The target is the tail terminator from Victivallales.

Target sequence: MSAVAIERVLTQWTAEVLGRTVDTDICRGGIPAGKKNFVSVMLGGEIPDSRIGPRTWNLQILGRFVSRDDALEMLDRLAGAVPFYDLETGGVRIVSLVPRGGGEPYPAGGNGALGWNASANFEVSALLTNPDR

Starting nanobody, numbered sequentially: DVQLVESGGGVVQPGGSLRLSCVASGYSLSSFIVGWYRQAPGKEREKVAHILPSGMTGYADSAKGRFTISRDESKNTVYLQMNSLRPEDTAAYYCRAEDKRRGLDYWGQGTLVTVSS

All structures and effects described here are computed predictions, untested by experiment.

The first design makes the mutations L52Y/G58V/K100M in the nanobody. In CDR2, L52 rests against target E16 and G58 grazes target F84. In CDR3, K100 lies against target L18, G19 and R77 and forms a salt bridge with E73. The design is predicted to bind much more weakly, and no reliable pose emerges to show why.

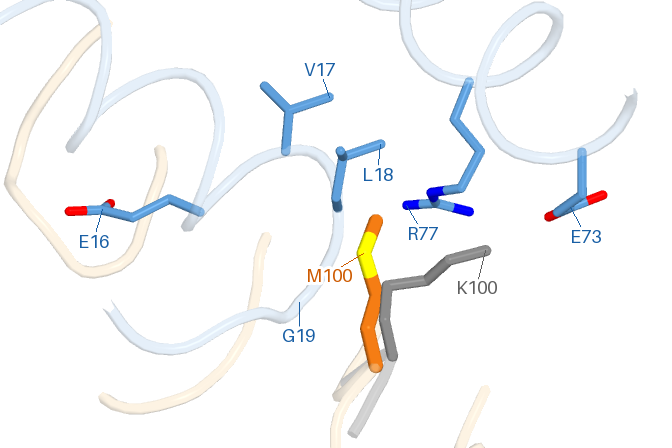
K100M laid onto the starting pose near target L18, E73 and R77, with the old side chain gray, the new one orange and target residues blue. Dashes in these pictures mark polar contacts in a single prediction; only those that persist from model to model count as bonds in the text.

L52Y/K100M/G103D repeats two of those mutations and alters G103, a CDR3 residue with no stable target contact. This is expected to be a weaker binder. Its placement is uncertain, and the starting sequence remains the baseline.

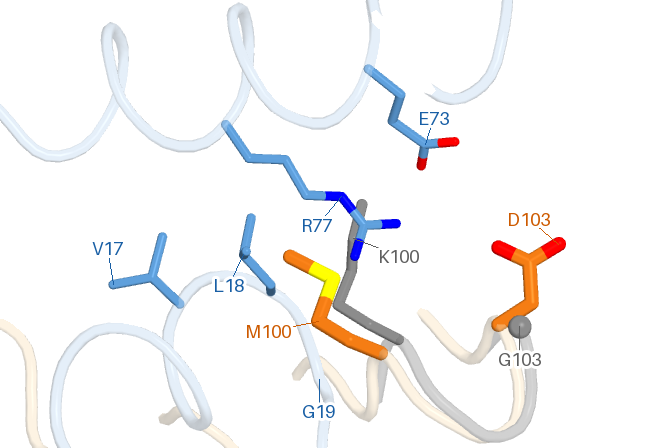
K100M/G103D, with target L18, E73 and R77.

L52Y/G58V/D99N changes the residues facing target E16 and F84, along with D99, which makes no lasting contact. It is predicted to bind much more tightly and becomes the baseline. Y52 hydrogen-bonds to target W13 and lies against W13, E16 and V17 on a helix, while V58 meets target F84 and L87 on a strand. Nanobody Y59 and K47 gain hydrogen bonds to the backbones of target Y85 and V82, respectively, though P53 loses touch with target E16. N99 stays unengaged. The larger side chains probably cover hydrophobic surface better, but no single mutation can take the credit.

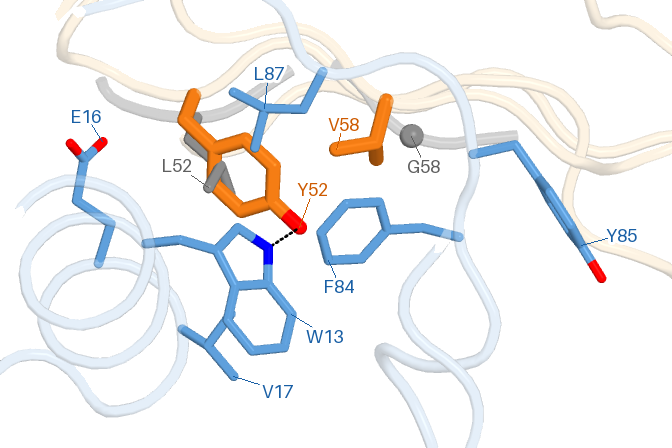
L52Y/G58V, with target W13, E16, V17, F84 and L87.

Y52P/T57N/Y59F replaces the tyrosine on the target helix, a threonine that brushes target D86 and L87, and the backbone partner of target Y85. The combination is predicted to be very harmful. It has no dependable pose, though proline would remove the aromatic contact and might distort CDR2.

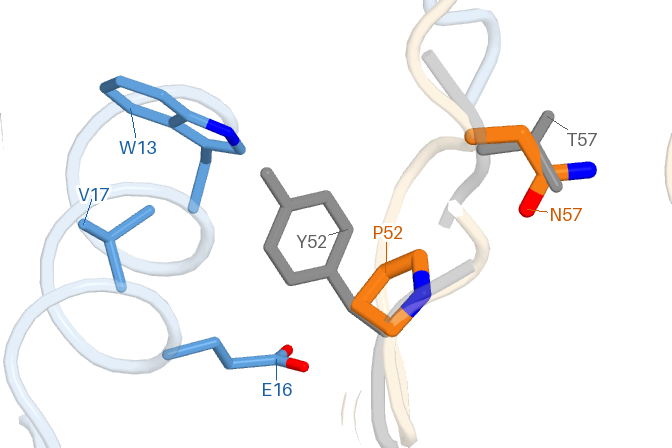
Y52P/T57N laid onto the baseline pose, with target W13, E16 and V17.

In V58I/E98R/K100R, the outgoing V58 touches target F84 and L87, while E98 and K100 form salt bridges with target R77 and E73, respectively. A far weaker binder is expected, with no clear placement. An arginine at 98 may repel target R77.

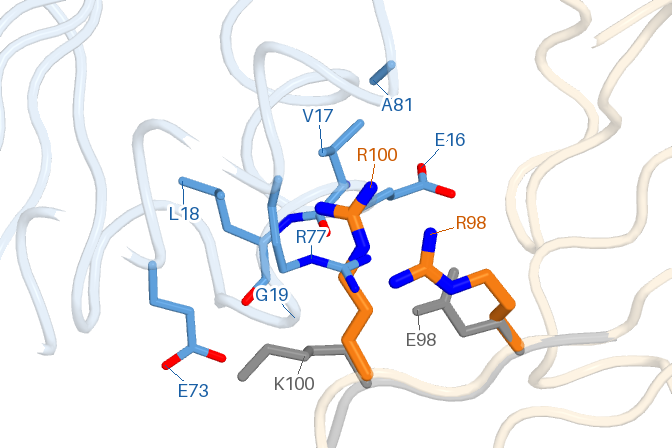
E98R/K100R laid onto the baseline pose, with target E73 and R77.

Next, G103D alone changes a glycine that has no steady partner on the target. The mutation is predicted to be helpful and joins the baseline. D103 finds no partner either, so the contacts do not explain the gain.

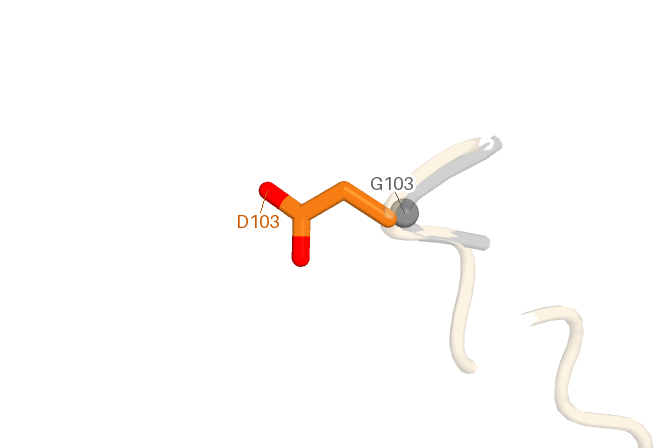
G103D, with no target residue near enough to draw.

K100M alone replaces the lysine that lies along target L18, G19 and R77 and pairs with E73. The design is predicted to bind much more weakly. No convincing pose is found, and a likely cost is the salt bridge, which neutral methionine cannot make.

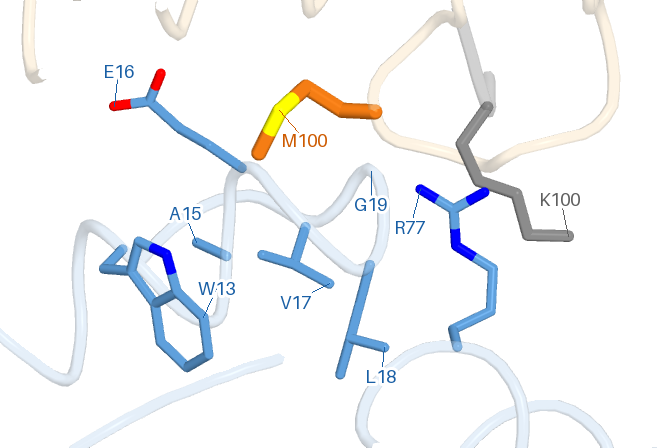
K100M laid onto the baseline pose, with target V17, L18, G19 and R77.

Y52L/V58A/K100M replaces the same lysine and shrinks the side chains that meet target W13 and F84. It is expected to be a much weaker binder. The pose is unresolved, but less hydrophobic coverage may compound the lost charge.

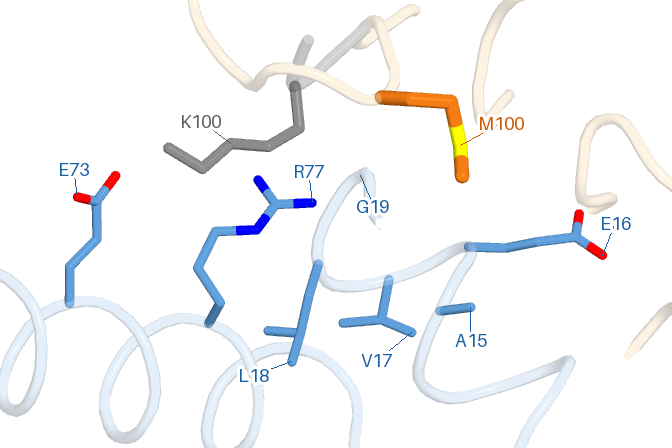
K100M laid onto the baseline pose, with target L18, E73 and R77.

Y59R/E98Q/K100M changes the backbone partner of target Y85 and both residues that form salt bridges with target R77 and E73. The design is predicted to bind more tightly, and all three mutations enter the baseline. R59 keeps the backbone bond and adds a salt bridge to target D86. Q98 has no stable contact, while M100 settles against target V17 and R77 and hydrogen-bonds to R77 through its own backbone. Nanobody P53 again touches target E16.

A mutation predicted to be harmful alone can thus be accommodated in company. The new salt bridge may offset the lost ones, or removing both CDR3 charges may avoid leaving E98 without a nearby lysine. The design does not separate these possibilities.

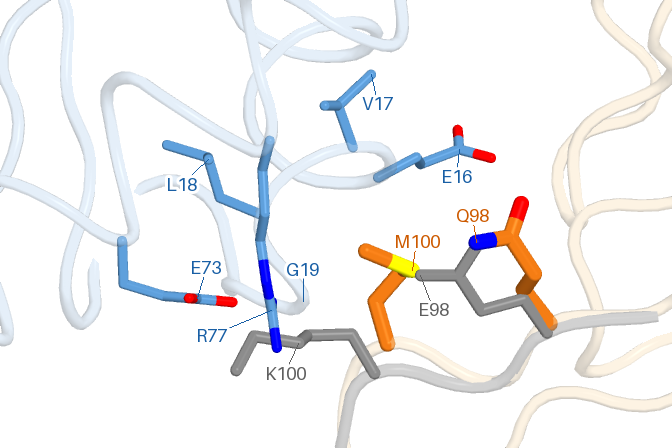
E98Q/K100M, with target V17, E73 and R77.

Y52R exchanges the ring that sits against target W13, E16 and V17 for a positive side chain. This is predicted to be very harmful and leaves no trustworthy pose. Although target E16 offers an opposite charge, the site seems to prefer tyrosine's flat surface and hydroxyl.

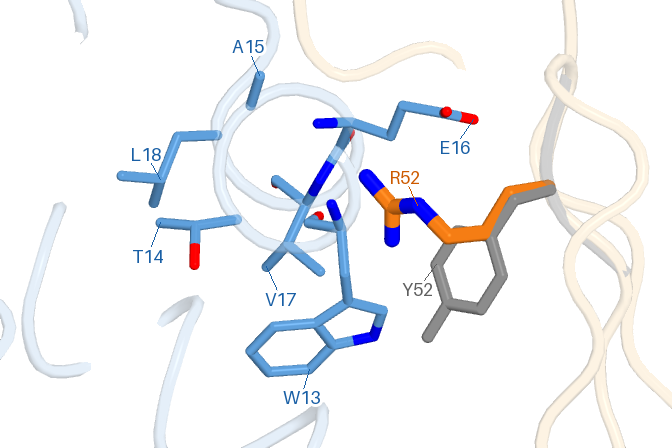
Y52R laid onto the baseline pose, with target W13, E16 and V17.

R101K alters a CDR3 arginine that hydrogen-bonds to target T21 and to the backbones of G19 and R20 in the same loop. The swap is predicted to be harmless but brings no gain, so the baseline keeps R101. K101 still touches target G19 and bonds to T21, suggesting that the backbone bonds are dispensable.

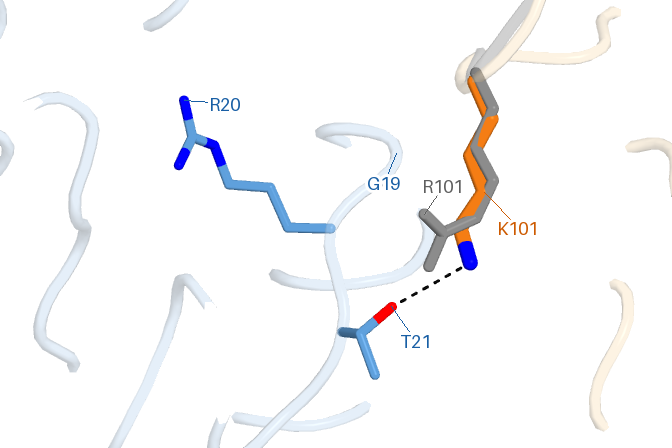
R101K, with target G19, R20 and T21.

R59K makes the same exchange at the residue that pairs with target Y85 and D86. Predicted binding is essentially unchanged, and R59 stays. K59 retains the backbone bond and touches target D86 without a salt bridge, so that bridge may contribute little.

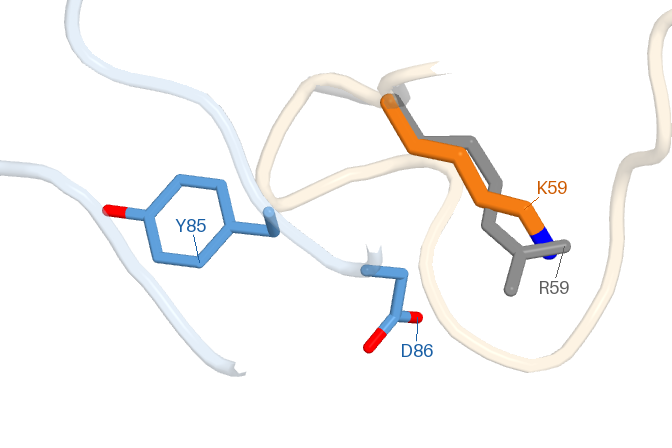
R59K, with target Y85 and D86.

In P53A/S54Q/V58I, the original P53 touches target E16, S54 hydrogen-bonds to it, and V58 contacts target F84 and L87. A much weaker binder is expected. A53 and Q54 bond to target E16 through their backbones, Q54 reaches target Q12, and I58 keeps valine's partners. Nanobody T57 gains a backbone bond with target E88, but the bonds from K47 and R59 to target V82 and Y85 disappear, as does Y52's contact with target V17. The bulkier residues may shift CDR2 along the strand, with new hydrogen bonds failing to make up for the old.

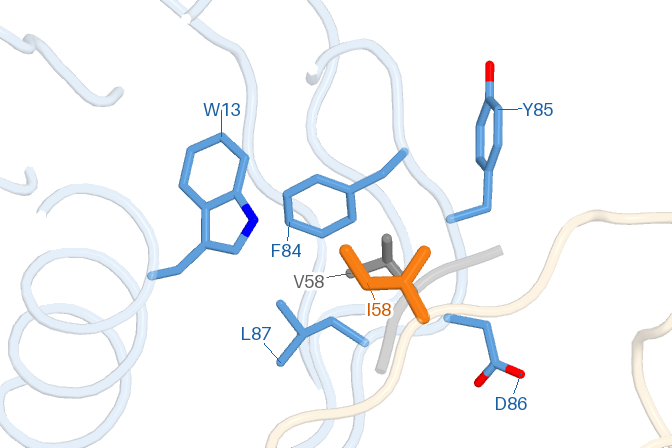
V58I, with target F84, Y85 and L87.

Y52L/P53E/S54H replaces three consecutive residues that all contact target E16. The design is predicted to bind far more weakly and cannot be placed with confidence. Losing the ring and bringing an acid near target E16 could both contribute.

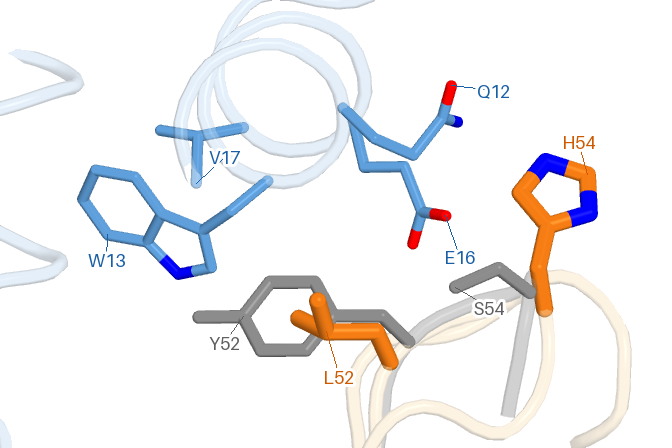
Y52L/S54H, with target Q12, W13, E16 and V17.

Y52W/T57I/M100Q changes the tyrosine at target W13, the threonine skimming target D86 and L87, and the methionine against target V17 and R77. Together these are predicted to be very harmful. With no settled pose, the cause is unclear, though tryptophan may be too bulky or glutamine too polar.

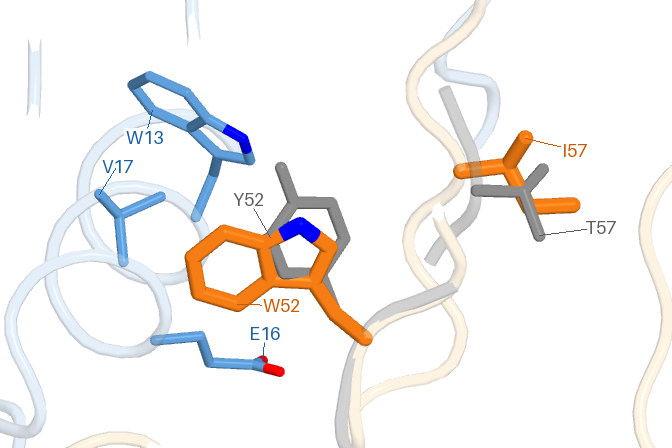
Y52W/T57I laid onto the baseline pose, with target W13, E16 and V17.

Y52L/M56L/R101I alters that tyrosine again, along with M56, which nestles among target Q12, W13, L87 and T89, and R101, which bonds to the target loop at G19 to T21. This is expected to be a far weaker binder. Its pose is uncertain, but the new side chains at 52 and 101 cannot supply the old hydrogen bonds.

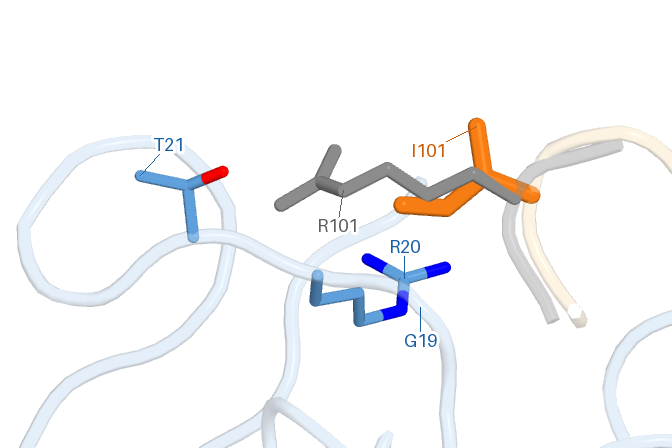
R101I laid onto the baseline pose, with target G19, R20 and T21.

S54D replaces a serine that bonds to target E16 through both backbone and hydroxyl. The mutation is predicted to be very harmful. No reliable pose results, plausibly because aspartate puts a negative charge beside the glutamate in place of a hydrogen-bond donor.

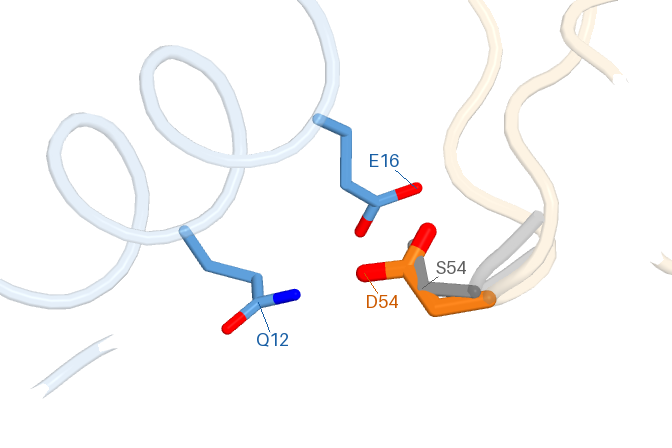
S54D laid onto the baseline pose, with target Q12 and E16.

The best design overall carries L52Y/G58V/Y59R/E98Q/D99N/K100M/G103D and is predicted to bind much more tightly than the starting nanobody, with a confidently modelled interface.

Its sequence: DVQLVESGGGVVQPGGSLRLSCVASGYSLSSFIVGWYRQAPGKEREKVAHIYPSGMTVRADSAKGRFTISRDESKNTVYLQMNSLRPEDTAAYYCRAQNMRRDLDYWGQGTLVTVSS

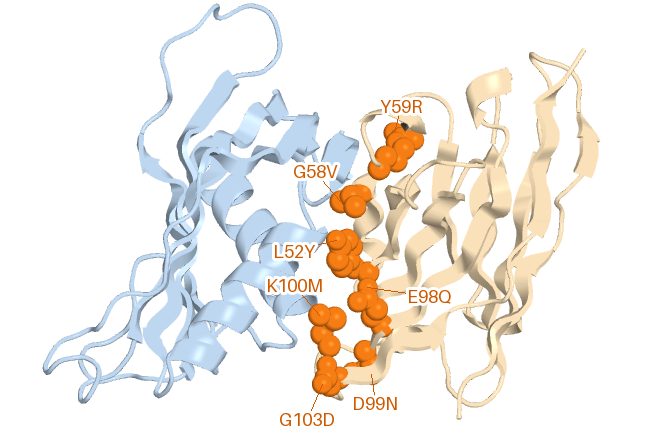
The whole final complex, with the target pale blue, the nanobody pale orange and side chains that differ from the start as orange spheres.

The predictions favor a binder whose CDR2 spans the target's helix and strand. That means tyrosine at 52 against target W13, a small neutral hydrogen-bond donor at 54 for target E16, and hydrophobic M56 and V58 around target L87, although those two are never varied alone. Nanobody K47 and the backbone at 59 add hydrogen bonds to the target backbone. Arginine and lysine serve about equally at 59, beside target D86, and at 101, beside target T21. Aspartate is favored at 103 without an evident contact.

At binder position 100, the predictions favor keeping lysine unless methionine comes with Y59R/E98Q. They argue against arginine at 52 and aspartate at 54 and, less certainly because the evidence comes from combined mutations, against other replacements of Y52, isoleucine at 58 and arginine at 98 facing target R77.